# Minibinder design against a Hahella acetyltransferase

The target is a histone acetyltransferase HPA2/related acetyltransferase from Hahella.

Target sequence: MNANTDVYFRESDDQSFAERVIRESMAEYFNKYEVEWTPERVSKYWGDHENYDIFYREEKVGVLRLAFDEEACIVRDMHVLPAYRNLGVGSQAIQRAFTAAWVRELPSVRLKTFVCNPSKNLYRRHGFALVDRKDNLILMEKKVD

Starting binder sequence: QEEGLSEDALEVLEEARAKSPDELADFIFDDVIFGFGFGQVAADEDDADDEEVKEFKRVFAALFRILREKRNQ

In silico complex, binder last:
């Protein structure tokens, strides 16, 4: 772990925490629109990913999910509890994805996001380029090195 | 049309309206929540365009509203 940073990551074996983070992040919408949450949706992708708990100082504050294919580390999912946003977690998670690609000798980090999702601006600041668009989804990529 | 939404945002909602209730639920949970969507919003909000953040939150709320309407028919 980085002794000089407040943000760090540990490999997660606690799917229940991931479910809680997502539910808390979405609580306003689930309550207002009476949307039923089922844990099966988190389980659907759990085994095919590297799942990380995100810590800010001594607190678990979020989750990061990475996938890998032969060409890239893929950022699949990131959720941060509302009280811990704007503390640099997103930037550190991107750096974690590059490290994960680098140690696996993969040439790039990739992700998809919606064209109307402002997260694309975070990725642009980290040197990602838009490389494809299909309908409302964009594919962004940054090469390792 | 939804008030003041960009053309890109309106296209997301039109796509959602064309889905069956089950397809829309899968889209919201598998693609928006768990993959390409809301959880990545504002991870580093200091540089985020406030109008883009507000717009995305409106689109996201609209997706849930559309799902509820389809299920309550």
């Amino acid at each position: 772990m980085n002794a000089n940073t407040d943000v760090y990551f540990r490999e997660s074996d606690d799917q229940s925490f991931a479910e809680r983070v997502i539910r808390e992040s979405m609580a306003e919408y689930f309550n207002k629109y009476e949307v039923e949450w089922t844990p099966e949706r988190v389980s659907k992708y759990w085994g095919d990913h590297e799942n990380y708990d995100i810590f800010y100082r001594e607190e678990k504050v979020g989750v990061l999910r990475l996938a890998f294919d032969e060409e890239a580390c893929i950022v699949r999912d990131m959720h941060v509890l509302p009280a811990y946003r704007n503390l640099g977690v997103g930037s550190q998670a991107i750096q974690r994805a590059f490290t994960a690609a680098w140690v696996r000798e993969l040439p790039s980090v990739r992700l998809k996001t919606f064209v109307c999702n402002p997260s694309k601006n975070l990725y642009r600041r980290h040197g990602f380029a838009l490389v494809d668009r299909k309908d409302n989804l964009i594919l962004m990529e940054k090469k390792v090195d | 049309q939804e008030e003041g939404l960009s053309e890109d945002a309106l296209e997301v909602l039109e796509e959602a309206r064309a889905k069956s209730p089950d397809e829309l639920a899968d889209f919201i949970f598998d693609d928006v929540i768990f993959g390409f969507g809301f959880g990545q919003v504002a991870a580093d909000e200091d540089d985020a365009d406030d109008e883009e953040v507000k717009e995305f939150k409106r689109v996201f709320a609209a997706l849930f509203r559309i799902l509820r309407e389809k299920r309550n028919q």

All structures and effects described here come from computation, not from experiment.

## 1. Gly37His and Val41Leu

The Gly37His and Val41Leu replacements together are predicted to leave affinity unchanged. His37 reaches the target's Val75, Asp77 and Met78 and hydrogen-bonds to Tyr123, while Leu41 moves from target Pro118 to Met78, Val80 and Arg85. Binder Phe36 loses backbone hydrogen bonds to target Thr113 and Phe114, which may offset the gains. The starting design remains the incumbent.

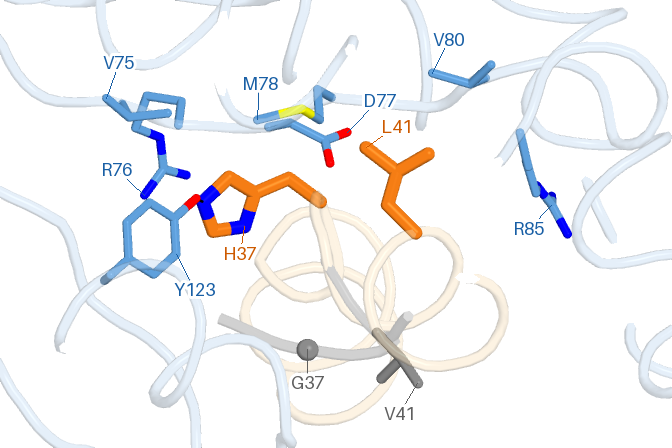
Gly37His and Val41Leu near target Met78, Arg85 and Tyr123, with old side chains gray, new ones orange and target residues blue. Here and below, any dashes link polar atoms that lie close in one sampled model; a bond that most other predictions lack is treated as absent in the text.

## 2. Ile33Glu

Variant Ile33Glu gives predicted parity in affinity. Ile33 lies against target Phe30, whereas the glutamate hydrogen-bonds to target Trp37 and forms a salt bridge with Arg41. Polar contacts seem to substitute for hydrophobic ones at no net benefit, and the incumbent stays.

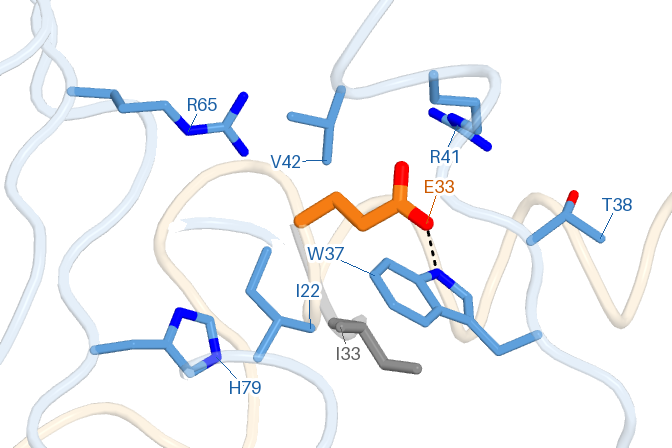
Ile33Glu with target Trp37, Arg41 and His79.

## 3. Val41Gln

If Val41Gln is applied to the binder, binding is expected to go up. Valine touches only target Pro118. Glutamine lies along target Met78 and Gly90 and hydrogen-bonds to the backbone of Arg85, Val89 and Gly90. Its amide can satisfy exposed backbone groups as a hydrocarbon cannot, which probably explains the gain.

The pose also shifts: binder Phe36 now faces target Met26 and Tyr29, and binder Phe38 sits among target Val75, Met78, Ala93 and Tyr123. This candidate becomes the incumbent.

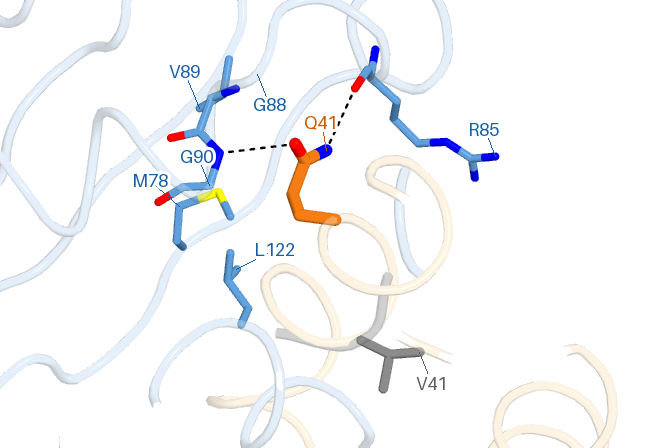
Val41Gln with target Met78, Arg85, Val89 and Gly90, the old binder overlaid on the new pose.

## 4. Phe29Leu, Phe36Glu and Asp47Asn

The Phe29Leu, Phe36Glu and Asp47Asn replacements reduce predicted affinity. Leu29 keeps target Arg41 but loses Phe30, Val35 and Trp37. Glu36 leaves target Met26 and Tyr29 for Lys112 as the pose shifts, and uncharged Asn47 gives up the salt bridge to target Arg125. Any of these losses could be responsible, and none of the replacements is kept.

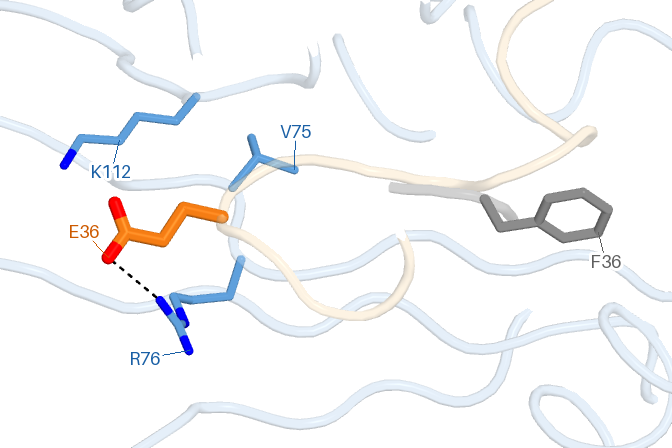
Phe36Glu with target Val75, Arg76 and Lys112, the old binder overlaid on the new pose.

## 5. Val12Leu, Phe27Met and Phe38Ile

Combining Val12Leu, Phe27Met and Phe38Ile brings a predicted loss of affinity. Leu12 has the same partners as valine, but Met27 only grazes target Phe114 and loses Leu137. Ile38 retains target Met78 and Tyr123 and adds Ser119, without reaching Val75, Gly90 or Ala93. A poorer fit in this largely hydrophobic pocket is one plausible cause. The incumbent stands.

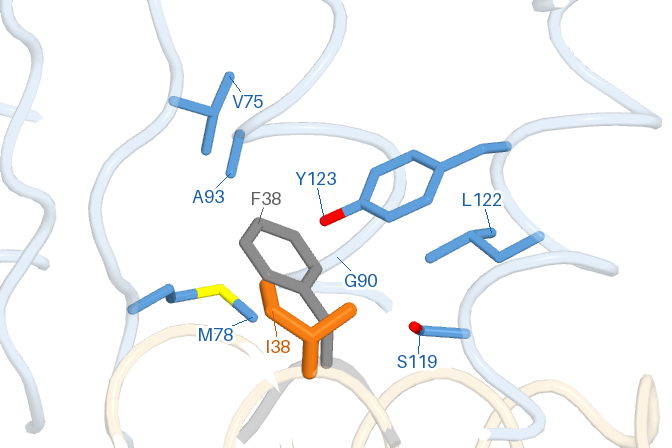
Phe38Ile among target Val75, Met78, Ala93 and Tyr123.

## 6. Phe36Ile and Glu52Gln

With Phe36Ile and Glu52Gln, binding is predicted to go down. Gln52 preserves the hydrogen bond to target Asn121. Ile36, however, loses the ring's contacts with target Met26 and Tyr29 and merely brushes Asp77 and Asn117. This suggests that hydrophobicity alone is not enough at position 36, though the effect is not isolated. Both replacements are dropped.

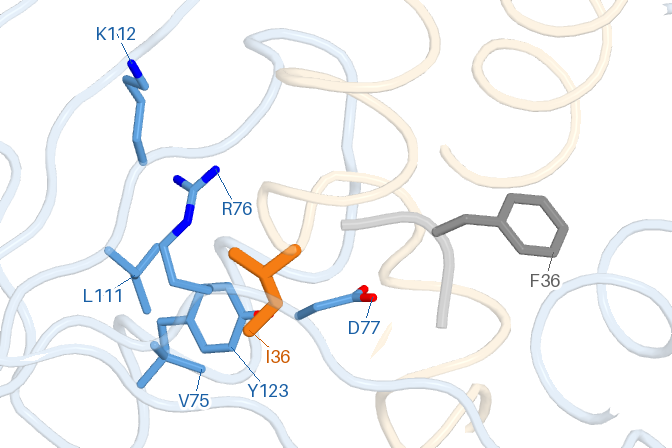
Phe36Ile near target Arg76, Asp77 and Lys112, the old binder overlaid on the new pose.

## 7. Phe29Glu

The Phe29Glu replacement is neutral with respect to predicted affinity. Glutamate loses target Phe30 and Val35, but stays against Trp37 and Arg41 and hydrogen-bonds to Trp37. That bond may compensate for the missing ring. The incumbent keeps Phe29.

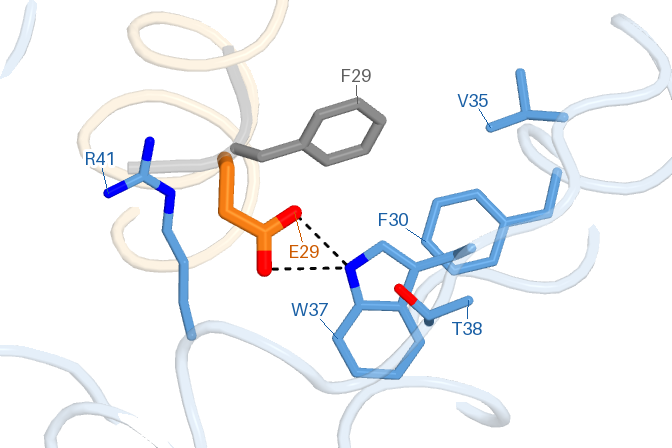
Phe29Glu with target Phe30, Val35, Trp37 and Arg41.

## 8. Arg65Asn

Variant Arg65Asn shows computed affinity on a par with the incumbent. Both side chains rest against target Tyr33, so this contact in the binder's third helix apparently needs neither arginine's length nor its charge. The replacement is not adopted.

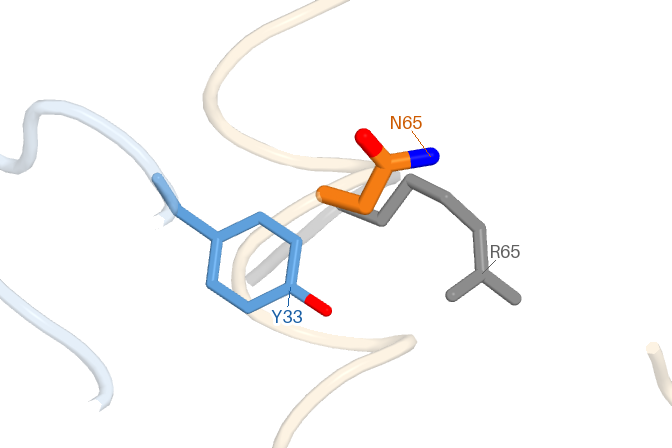
Arg65Asn beside target Tyr33.

## 9. Gly37Val and Phe56Trp

If Gly37Val and Phe56Trp are applied, modelled binding weakens. Both new side chains reach target Phe114, and Trp56 adds Cys116 to its contacts with Asn117 and Pro118. Yet the pose shifts, and binder Phe34 loses target Arg76 and Asp77. The added bulk may displace the binder more than it helps. The incumbent is retained.

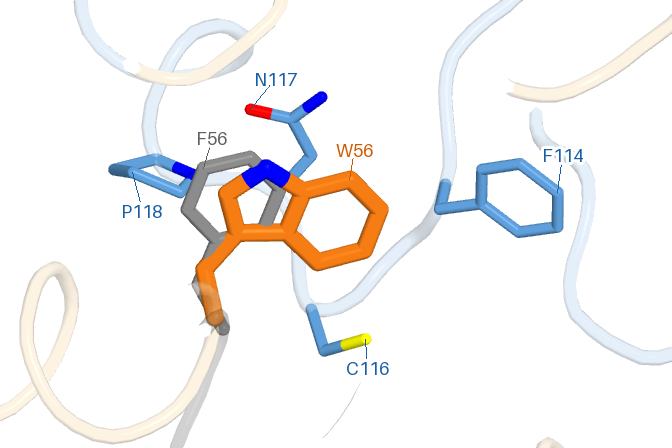
Phe56Trp with target Phe114, Cys116, Asn117 and Pro118.

## 10. Asp8Asn and Ala9Val

The Asp8Asn and Ala9Val replacements in the first helix sharply reduce predicted affinity. The salt bridge from Asp8 to target Arg133 becomes a hydrogen bond, and Val9 loses alanine's light touch on target Cys116. The pose shifts, and binder Gly35 loses its backbone hydrogen bond to target Asn117. The charge pair may help anchor this helix, but the valine could also be responsible. Neither is kept.

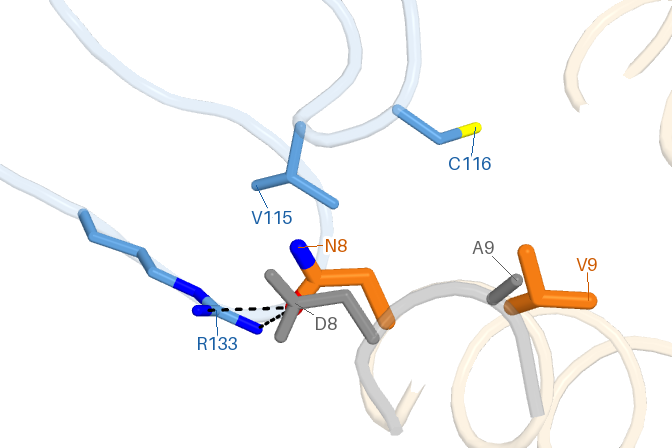
Asp8Asn and Ala9Val with target Val115, Cys116 and Arg133.

## 11. Gln40Asp and Phe64Arg

The variant with Gln40Asp and Phe64Arg shows a predicted affinity loss. Asp40 loses contact with target Arg85. Arg64 forms a salt bridge with target Glu34 but abandons the patch of Met26, Tyr29, Phe30, Tyr33 and Val35 that phenylalanine covers. In the shifted pose, binder Phe38 also leaves much of its pocket. The charge pair seems a poor exchange for this burial, and the incumbent stays.

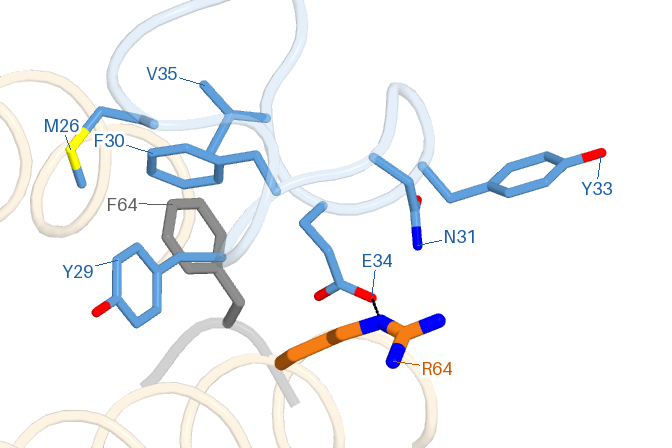
Phe64Arg with target Tyr29, Phe30, Tyr33 and Glu34.

## 12. Ile33Thr

If Ile33Thr is applied, binding is expected to stay flat. The smaller threonine touches target Met26 instead of Phe30. Together with the earlier glutamate, this suggests that position 33 tolerates quite different side chains. Ile33 remains.

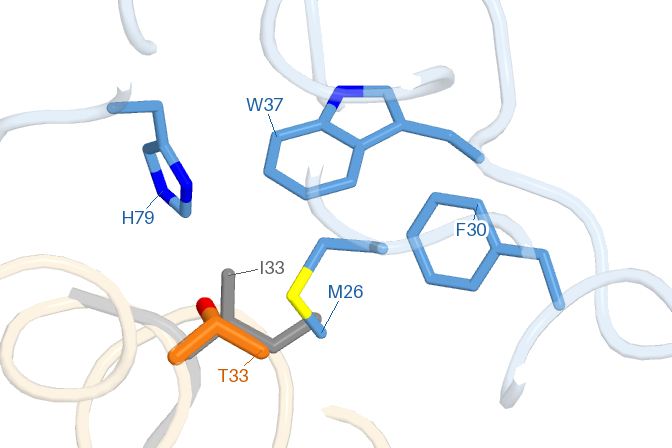
Ile33Thr with target Met26, Phe30, Trp37 and His79.

## 13. Val12Trp and Phe56Met

The Val12Trp and Phe56Met replacements lower predicted affinity. Trp12 meets the same target residues as valine, Phe114 and Asn136, and Met56 adds target Cys116 to Asn117 and Pro118. The contacts do not explain the drop. The candidate is set aside.

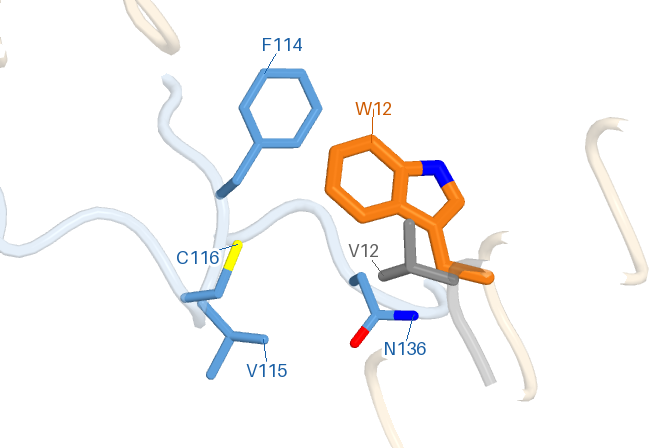
Val12Trp with target Phe114, Val115, Cys116 and Asn136.

## 14. Glu15Asp and Glu45Leu

Pairing Glu15Asp with Glu45Leu yields a computed loss of affinity. Asp15 keeps the hydrogen bond to target Asn136. Leucine cannot reproduce Glu45's hydrogen bond to target Ser91 or its salt bridge with Arg125, and lies by Arg85 and Asn86 in a shifted pose. Losing those polar links is the likelier cause. The incumbent is unchanged.

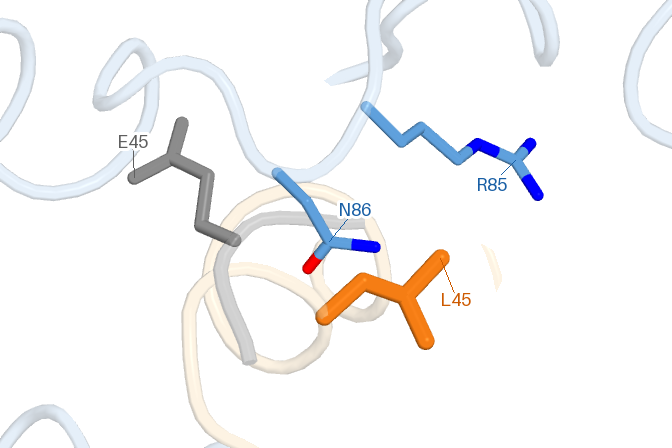
Glu45Leu with target Arg85 and Asn86, the old binder overlaid on the new pose.

## 15. Gln41Val, Lys57Asp and Phe60Pro

With Gln41Val, Lys57Asp and Phe60Pro, binding is predicted to fall steeply. Restoring valine removes Gln41's hydrogen bonds to the target backbone and leaves no lasting contact. Asp57 gains a backbone hydrogen bond with target Tyr29, while Pro60 loses target Met26 and may distort the third helix. The pose shifts. The result fits the earlier benefit of glutamine, though the proline may contribute too. All three are discarded.

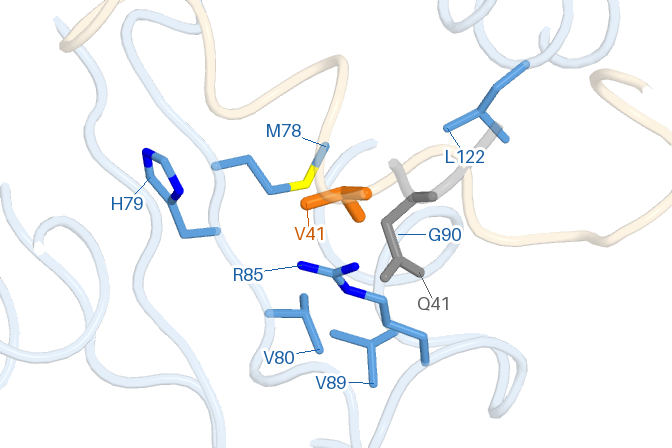
Gln41Val with target Met78, Arg85, Val89 and Gly90.

## 16. Asp30Pro and Phe56Tyr

The Asp30Pro and Phe56Tyr replacements greatly reduce predicted affinity. Tyr56 gains a hydrogen bond to target Asn117. Pro30, however, loses aspartate's salt bridges with target Arg41 and Lys44 and its contact with Tyr45. Proline also lacks the backbone NH that supports a helix, so position 30 is the stronger suspect. The incumbent holds.

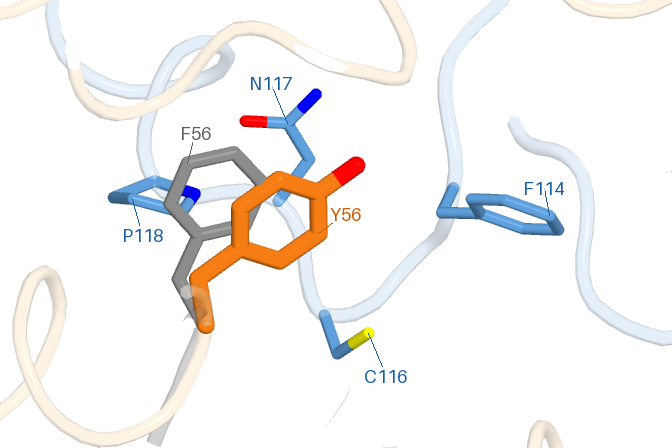
Phe56Tyr with target Phe114, Cys116, Asn117 and Pro118.

## 17. Phe34Pro and Ile66Leu

The variant with Phe34Pro and Ile66Leu shows a predicted affinity gain. Pro34 keeps only target Asp77, giving up Tyr45 and Arg76, and position 66 has no lasting target contact before or after. The contacts do not account for the gain. Proline might favor the local backbone shape, but neither replacement is tried alone. Both are carried into the new incumbent.

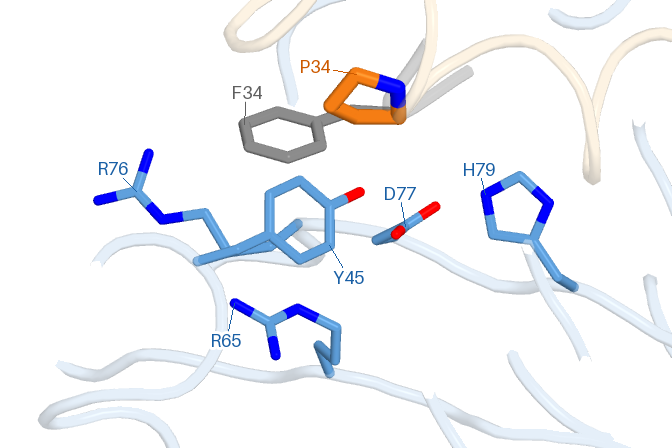
Phe34Pro with target Tyr45, Arg76 and Asp77.

## 18. Gly35Phe, Phe36Tyr and Phe56Ile

If Gly35Phe, Phe36Tyr and Phe56Ile are applied, binding is expected to strengthen. Phe35 keeps glycine's backbone hydrogen bond to target Asn117 and lays a ring against Lys112, Thr113, Phe114 and Leu137. Tyr36 preserves the contacts with target Met26, Tyr29 and His79, and Ile56 adds target Cys116. The surface newly covered by Phe35 is a plausible source of the gain, although credit cannot be divided. This candidate becomes the incumbent.

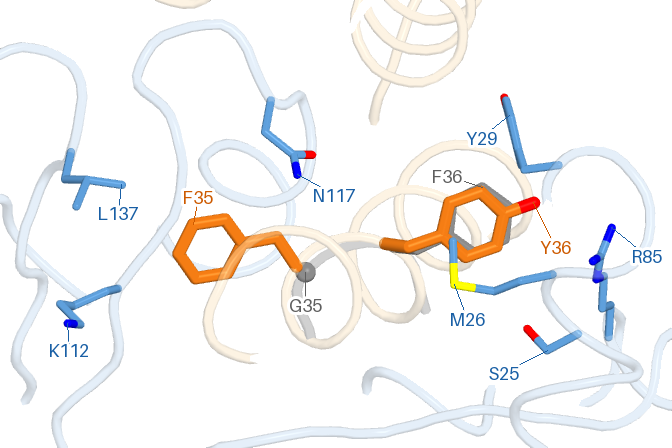
Gly35Phe and Phe36Tyr with target Met26, Tyr29, Lys112, Asn117 and Leu137.

## 19. Val12Lys, Glu45Phe and Glu55Asp

The Val12Lys, Glu45Phe and Glu55Asp replacements cause a large drop in predicted affinity. Lys12 brings a positive charge close to target Arg133. Phe45 touches target Leu122 but forfeits the hydrogen bonds to Gly90 and Ser91 and the salt bridge with Arg125. Asp55 loses a faint contact with target Cys116. Repulsion and lost polar links probably both contribute, and the incumbent stays.

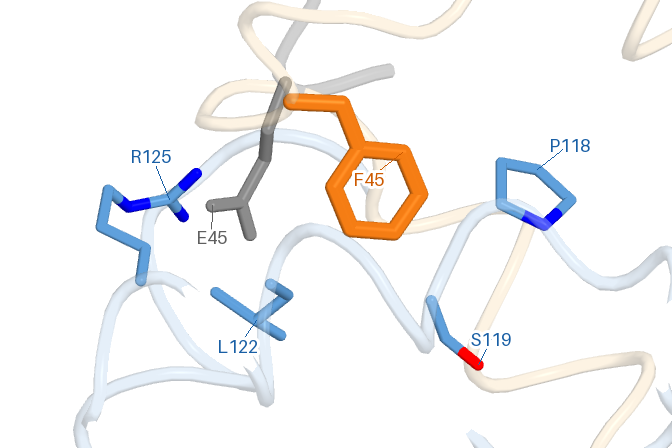
Glu45Phe with target Pro118, Leu122 and Arg125, the old binder overlaid on the new pose.

## Final design

The best design is candidate 18, which carries Phe34Pro, Gly35Phe, Phe36Tyr, Val41Gln, Phe56Ile and Ile66Leu. It is predicted to bind far better than the starting design, and its interface is modelled with confidence.

Final binder sequence: QEEGLSEDALEVLEEARAKSPDELADFIFDDVIPFYGFGQQAADEDDADDEEVKEIKRVFAALFRLLREKRNQ

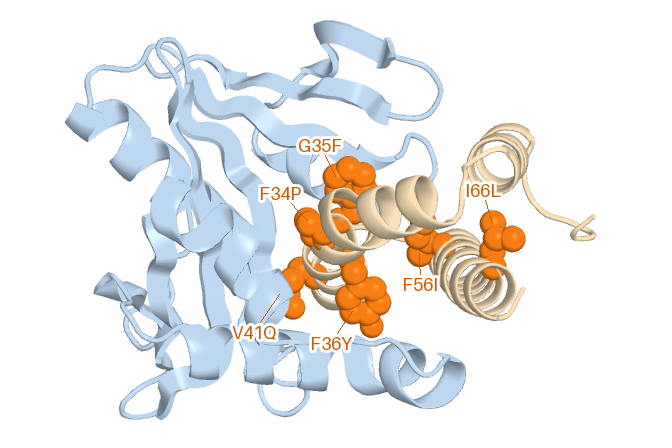
The final complex, with the target pale blue, the binder pale orange and side chains that differ from the start as orange spheres.

## What the predictions favor

The predictions favor polar side chains where the target exposes backbone around Gly90. Glutamine at binder position 41 is the only gain traced to a single replacement, and glutamate at 45 links this region to target Ser91 and Arg125. Acidic residues also appear to suit binder positions 8, 30 and 47, opposite target Arg133, Lys44 and Arg125.

Aromatic rings are favored on the hydrophobic surfaces: binder Phe35 against target Phe114 and Leu137, Phe38 in the pocket by Met78 and Tyr123, and Tyr36 and Phe64 on the patch around Met26 and Tyr29. The best design also has compact residues at 12 and 56, near target Phe114 and Pro118, and proline at 34. These preferences are less certain because they rest on combined replacements. Binder positions 29, 33 and 65 accept polar side chains with little predicted effect.

The changes to avoid, also inferred from combined replacements, are removing the acidic partners, putting a hydrophobic residue at 45, placing positive charge near target Arg133, giving up the rings at 36, 38 or 64, and introducing proline at 30 or 60.